The target is a DUF4258 domain-containing protein from Caldiarchaeum subterraneum.

Target sequence: MSIVFECRDFVGRRVILWLNNWRHILAKRPWVYEHRAKIIKAVEKPDMVLEGDLGELLAVKWFKGLLEGVYLVVVYRPLNGEGFIVTA

Starting nanobody, numbered sequentially along the chain: QVQLQESGGGLVQPGGSLRLSCSASGSISSLNILGWYRQALGKQRELVANIFNNGKTNYIDSVKGRFTISRDNAKNMVYLQMNSLKPEDTAVYFCNAPYIDRSDRGEMDSYWGQGTQVTVSS

Predicted starting complex, target first:
């Protein structure tokens, strides 16, 4: 099992993106490939964090740029004081 | 289901002010993000300002210090106060409410208003 990256979320929780989840994200949203750094920024310094129905966290960040699609939502699950990215 | 309706557009002189309003058919307290976009003739629609339910606001550089977004959850209203208007602010302004798809797969969609015309002309 391979790590694509790890970072710390807004409360210092270690958050990991595993290769399997990265492949799943890219299969659905290939454009995300060029925006890995934005995923990290959204997890580390979100504009808002929401809680999903199943206890997942949704890190929402607005990125200055042109028009539609400027919001990034990174979904991750906390597990034993850590977290892993489910999708983006 | 949320319906958004803008009002307050019009013709104004450079340096003038307008206050745009957006009414929502549903409670905006459940809408985590609200925003104003604008589209000038022949250009793509662009974000002007947004406001999050925690009160955080963001503005594009060209309107900072001149425009103020606010929300009144009790009245189900979103406002855009536009001061020191310039001809380049001429556009159709749209109220926008992004929401996250119920699938929790990180997909984001939006409710949109029909737009209100703002014309800044000498």
């Amino acid at each position: 099992m391979s790590i694509v990256f790890e970072c710390r979320d807004f409360v210092g929780r270690r958050v990991i993106l595993w290769l399997n989840n990265w492949r799943h994200i890219l299969a659905k949203r290939p454009w995300v490939y060029e925006h890995r750094a934005k995923i990290i920024k959204a997890v580390e310094k979100p504009d808002m964090v929401l809680e999903g129905d199943l206890g997942e966290l949704l890190a929402v960040k607005w990125f200055k740029g042109l028009l539609e699609g400027v919001y990034l939502v990174v979904v991750y699950r906390p597990l034993n004081g850590e977290g892993f990215i489910v999708t983006a | 289901q949320v319906q958004l309706q803008e009002s307050g557009g019009g013709l104004v002189q450079p340096g003038g002010s307008l206050r745009l309003s957006c009414s929502a058919s549903g409670s905006i307290s459940s809408l985590n993000i609200l925003g104003w976009y604008r589209q000038a003739l022949g250009k793509q629609r662009e974000l002007v300002a947004n406001i999050f339910n925690n009160g955080k606001t963001n503005y594009i550089d060209s309107v900072k210090g001149r425009f103020t977004i606010s929300r009144d959850n009790a009245k189900n209203m979103v406002y855009l106060q536009m001061n020191s208007l310039k001809p380049e602010d001429t556009a159709v302004y749209f109220c926008n409410a992004p929401y996250i798809d119920r699938s929790d797969r990180g997909e984001m969609d939006s409710y949109w208003g029909q737009g209100t015309q703002v014309t800044v002309s000498s």

All structures and outcomes here are computed predictions, and none has been tested in the laboratory.

Round 1 makes the substitution N53Y in the binder's CDR2. The model cannot place the starting nanobody reliably on the target, so N53 has no known partner. What does a tyrosine do here?

Prediction: The variant ranks lower, and its placement is just as uncertain. There are no dependable contacts to explain the drop. The parent sequence, meaning the best design so far, is still the starting one.

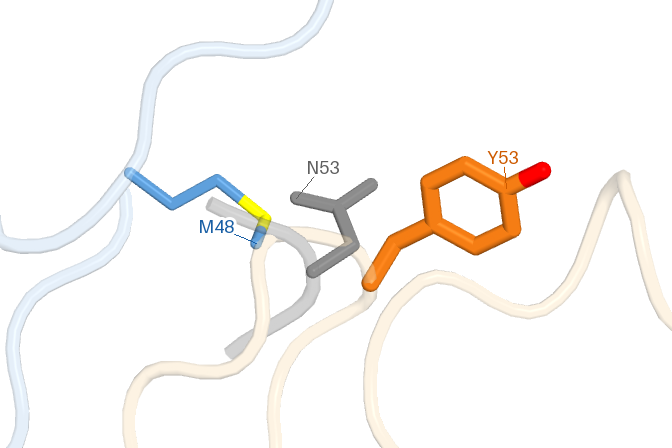
N53Y near target M48, with the old side chain in gray, the new one in orange and target residues in blue. Only one of the repeated predictions is pictured each time, with dashes for its possible hydrogen bonds; the text follows the consensus of the predictions, so the two can differ.

Round 2 tries F52D, also in CDR2, where the phenylalanine's contacts are likewise unknown. What follows from trading an aromatic ring for a short acid?

Prediction: This design also ranks lower. It finds no settled position on the target, so the cause remains open and F52 stays.

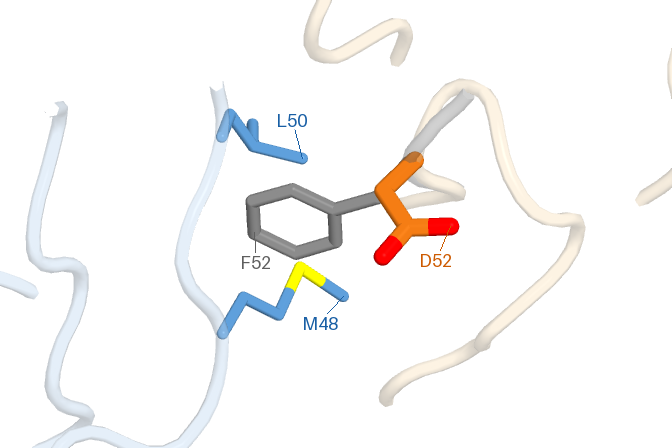
F52D beside target M48 and L50, with the old binder overlaid on the new pose.

Round 3 turns to CDR3 with P98I. With no assignable contacts for the proline, how does isoleucine compare?

Prediction: The modelled interaction gets much stronger, and the nanobody now takes up a defined position with I98 against target Y71. Isoleucine probably offers that ring a better hydrophobic surface, and removing proline may also free the loop's backbone. P98I enters the parent sequence.

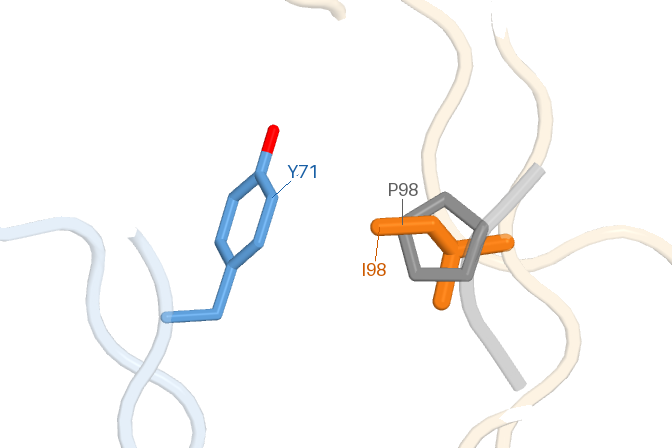
P98I next to target Y71.

In round 4, CDR2 residue K56 lies against target D47 and forms a salt bridge with it. What is the effect of K56Y?

Prediction: The variant is predicted to bind worse. Y56 still rests against D47, but an uncharged ring cannot make the salt bridge, which likely accounts for the loss. The lysine is kept.

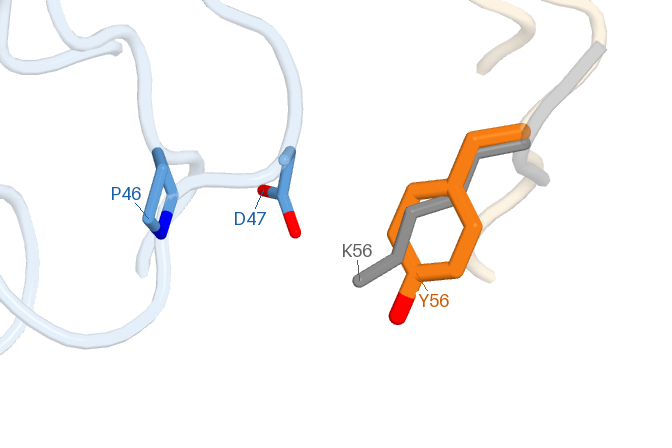
K56Y with target P46 and D47.

Round 5 tests G106W in CDR3, where the glycine only grazes target L58, V73 and T87. What happens when the smallest residue becomes the largest?

Prediction: Predicted affinity is about the same. W106 lies against target G52, E56, L58 and V75, while binder R102 gains a backbone-to-backbone hydrogen bond with target D53 and loses contact with target L50. The gains may be offset by rearrangement of the loop, and the substitution is not adopted.

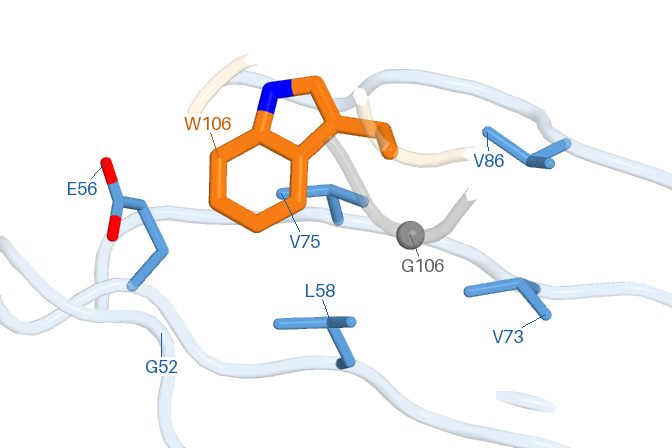
G106W among target G52, E56, L58, V73, V75 and V86.

Round 6 makes F52L. In the parent sequence, the ring of F52 sits against target D47, M48 and Y71. How does leucine fare there?

Prediction: Predicted affinity falls sharply, and the model can no longer place the binder with confidence. Leucine is hydrophobic too, so the site seems to need the size or flat face of the ring. F52 is retained.

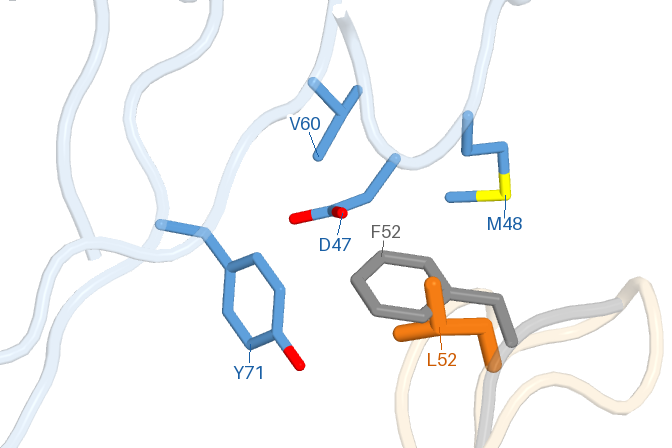
F52L with target D47, M48, V60 and Y71.

Round 7 concerns N58, a CDR2 residue that leans on target W62. What does N58L do?

Prediction: The design ranks far lower and loses its defined position. Leucine might seem a natural partner for tryptophan, but this spot may require a polar or flat side chain. The parent sequence keeps N58.

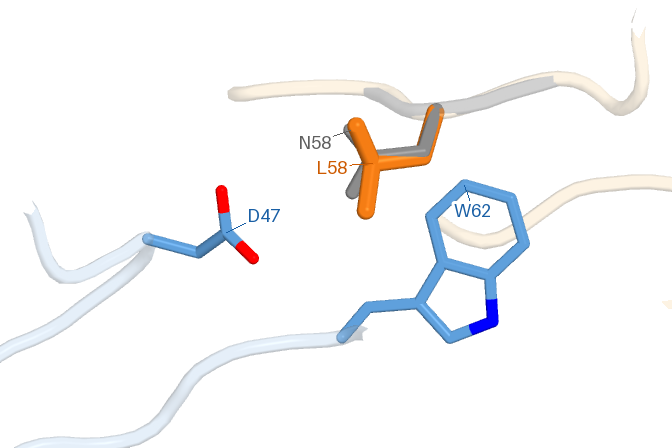
N58L near target D47 and W62, with the variant overlaid on the earlier design's pose.

Round 8 moves to CDR1, where I33 touches target Y71. How does I33T change the picture?

Prediction: The substitution is expected to reduce affinity and is dropped. T33 still reaches Y71, but being smaller and more polar, it probably covers the ring less well.

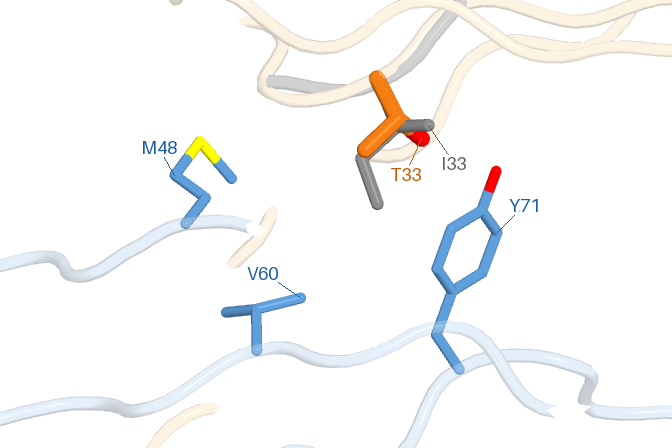
I33T with target M48, V60 and Y71.

Round 9 repeats F52D, this time with P98I present and F52 resting on target D47, M48 and Y71. What does aspartate do in this setting?

Prediction: The modelled interaction gets much weaker, with no reliable placement left. As with leucine, losing the ring is the likely cause, and a negative charge near target D47 may add repulsion. The parent sequence is unchanged.

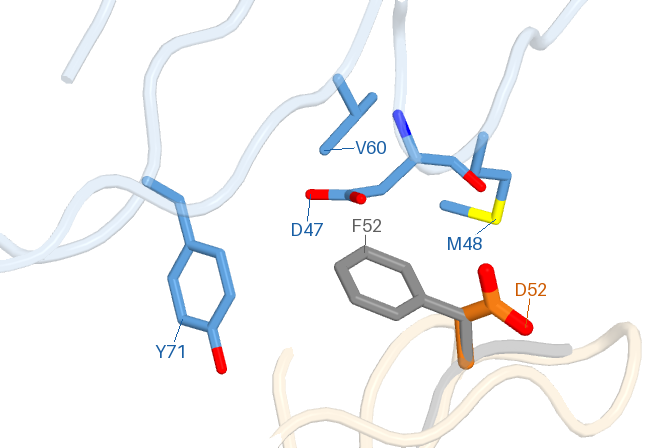
F52D near target D47, M48, V60 and Y71, with the variant superimposed on the earlier design's pose.

Round 10 puts F52I at the same site, facing target D47, M48 and Y71. How does isoleucine compare with phenylalanine?

Prediction: It is predicted to bind far worse, and the binder's position again becomes uncertain. Leucine, aspartate and isoleucine all lack a broad aromatic face, which suggests that this is the feature that matters. F52 stays.

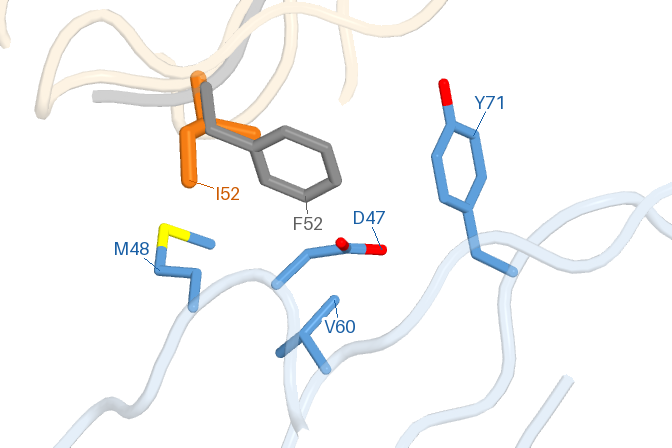
F52I near target D47, M48, V60 and Y71, with the variant overlaid on the earlier design's pose.

In round 11, CDR3 residue E107 forms a salt bridge with target R29. What comes of E107F?

Prediction: The ranking hardly moves, although F107 makes no consistent contact with the target. The bridge to R29, a loop residue, apparently contributes little, perhaps because water competes for both charges. The substitution is not carried forward.

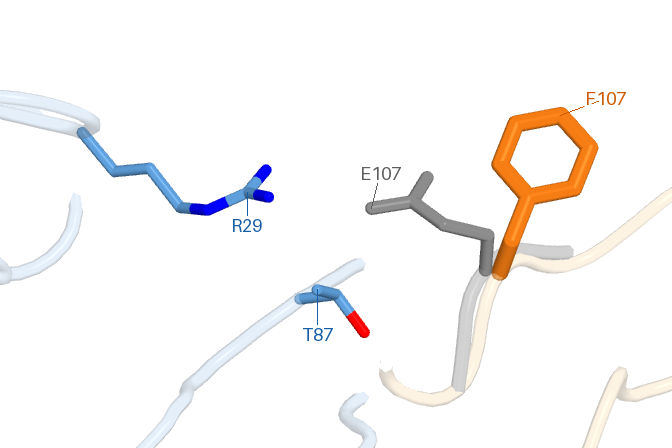
E107F with target R29 and T87.

Round 12 reverses a charge with K56D, at the lysine that touches target D47 and pairs with its acid group. How does the design respond?

Prediction: Predicted affinity falls. D56 only brushes D47, and binder N54 loses its hydrogen bond to the D47 backbone. Tyrosine and aspartate both give up the salt bridge and both rank lower, pointing to a preference for positive charge here. K56 remains.

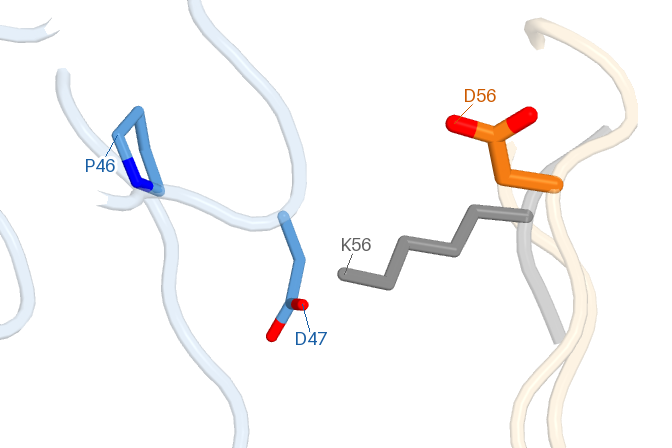
K56D beside target P46 and D47.

Round 13 tries N53S in CDR2, where the asparagine makes only slight contact with target M48. What does a smaller polar residue do?

Prediction: The design ranks higher, and N53S joins P98I in the parent sequence. S53 itself still just skims M48, but neighbouring binder N54 now settles against that methionine. A small side chain may let the loop sit closer, which would also fit the lower rank of bulky tyrosine in round 1, though that design had no clear placement.

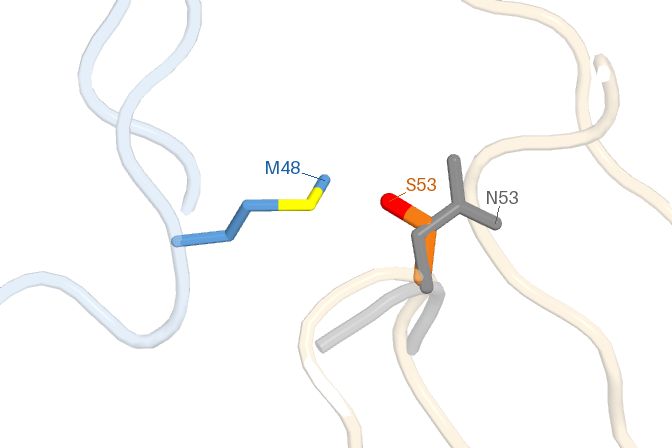
N53S next to target M48.

Round 14 swaps isomers in CDR3 with I100L. The isoleucine nestles against target L50, V60 and V73. What difference does moving a branch make?

Prediction: The variant is predicted to bind much worse and is discarded. L100 keeps L50 and V60 but loses V73. Binder M108 also comes away from target T87 and A88, while binder R102 picks up target G52. Isoleucine's shape probably both fits these strand residues and holds the rest of the loop in place.

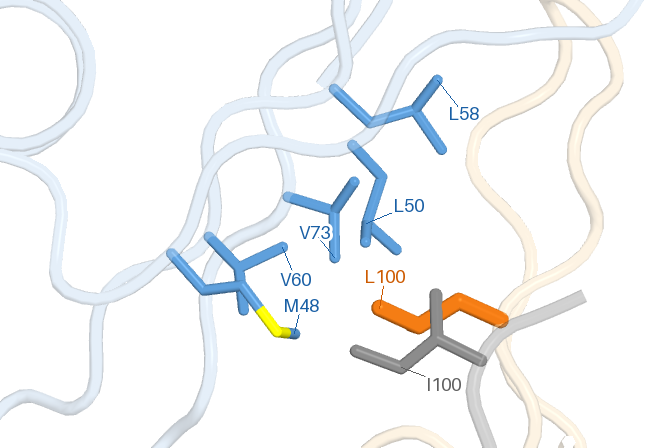
I100L among target M48, L50, L58, V60 and V73.

In round 15, binder N50 in CDR2 makes a hydrogen bond to target Y71. What is the result of N50F?

Prediction: Predicted affinity drops steeply, and the model loses confidence in where the binder sits. Phenylalanine cannot make that hydrogen bond and may crowd a tyrosine already flanked by binder I33, F52 and I98. N50 is kept.

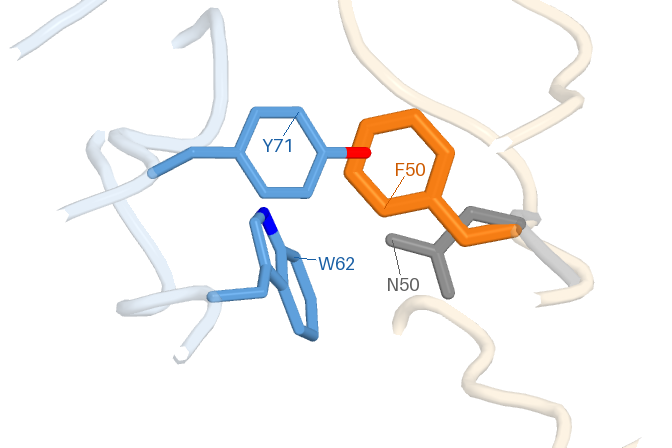
N50F near target W62 and Y71, with the variant superimposed on the earlier design's pose.

Round 16 examines N54, the CDR2 residue that hydrogen-bonds to the backbone of target D47 and rests on target M48. What does N54K bring?

Prediction: The design ranks far lower, with no dependable placement. Although lysine could in principle pair with the acidic D47, it is probably too long and flexible to reproduce asparagine's close fit to the backbone. The parent sequence retains N54.

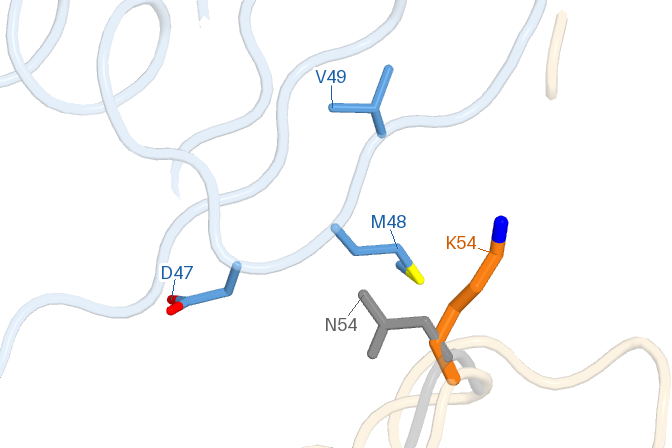
N54K with target D47, M48 and V49.

Round 17 introduces N32D in CDR1, where the asparagine lightly touches target M48 and L50. What does a negative charge of similar size do?

Prediction: The substitution is expected to enhance affinity and becomes part of the parent sequence. D32 touches the same residues just as lightly, while binder R102 gains contact with target G52 and loses a hydrogen bond to the backbone of target E51. These shifts do not clearly explain the improvement.

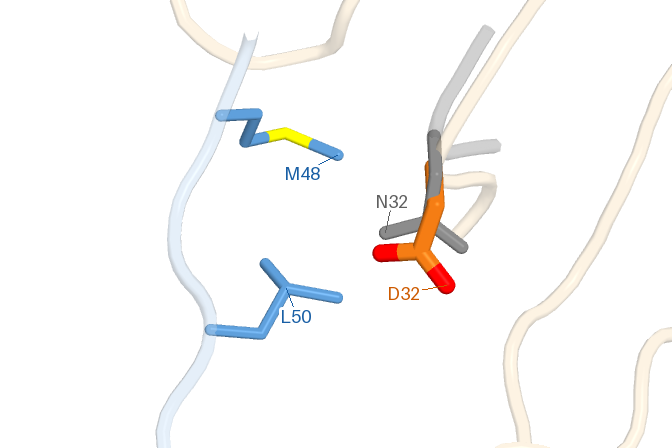
N32D beside target M48 and L50.

Round 18 shortens a CDR3 side chain with R105S. The arginine lies against target I85. How does serine compare?

Prediction: The modelled interaction is essentially unchanged. S105 keeps the I85 contact and adds a hydrogen bond from its backbone to target T87. Arginine's length and charge therefore seem dispensable, but with no clear gain, R105 stays.

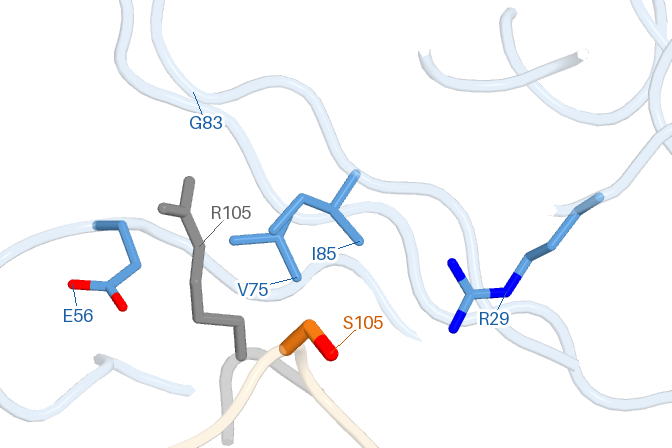
R105S with target R29, E56, V75, G83 and I85.

Round 19 returns to binder N58, which rests on target W62. What is the effect of N58H?

Prediction: The variant ranks about level with the parent sequence and is not adopted. H58 keeps the W62 contact and also reaches target D47, forming a hydrogen bond. Histidine, like asparagine, ends in a flat polar group, which may be why it is tolerated where leucine is not.

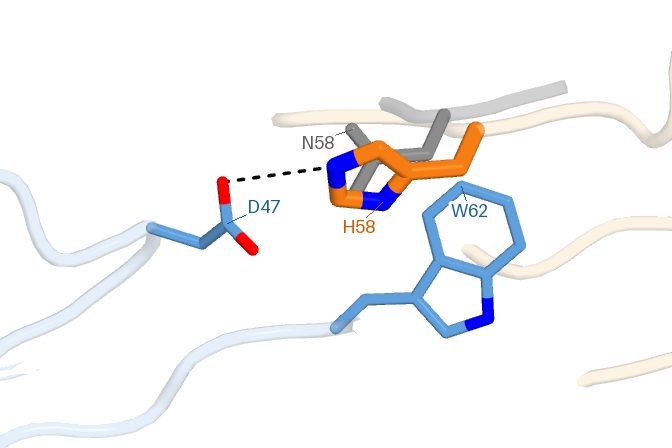
N58H with target D47 and W62.

The best design overall carries N32D/N53S/P98I. It ranks far above the start, and the model is moderately confident of its interface.

Final sequence: QVQLQESGGGLVQPGGSLRLSCSASGSISSLDILGWYRQALGKQRELVANIFSNGKTNYIDSVKGRFTISRDNAKNMVYLQMNSLKPEDTAVYFCNAIYIDRSDRGEMDSYWGQGTQVTVSS

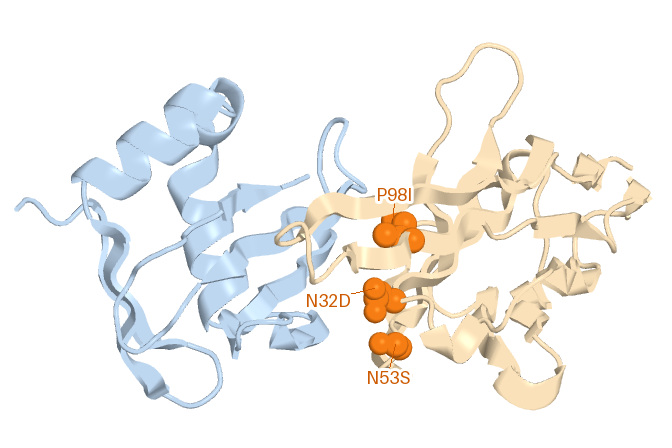
The whole final complex, with the target in pale blue, the binder in pale orange and side chains that differ from the start as orange spheres.

What does this target want from a binder? The predictions favor close-fitting hydrophobic side chains on its strands. Target Y71 is central, met by binder I33, I98, M108 and aromatic F52, with a hydrogen bond from N50. Binder I100 fits target L50, V60 and V73, and M108 extends the contact to target V73, T87 and A88.

Around target D47 and M48, the predictions favor a positive charge at binder position 56, asparagine at 54 and a small residue at 53. Aspartate is preferred to asparagine at 32, for unclear reasons. Target W62 accepts asparagine or histidine at binder position 58. It also touches framework residues L47 and I60, and framework D61 pairs with target K64, though none of these was varied.

Binder positions 105 to 107 tolerate the changes tried, but extra contacts there bring no predicted gain. The changes to avoid are removing the ring at 52 or the positive charge at 56, placing bulky residues at 50 or 53, and using threonine at 33, lysine at 54, proline at 98 or leucine at 58 or 100.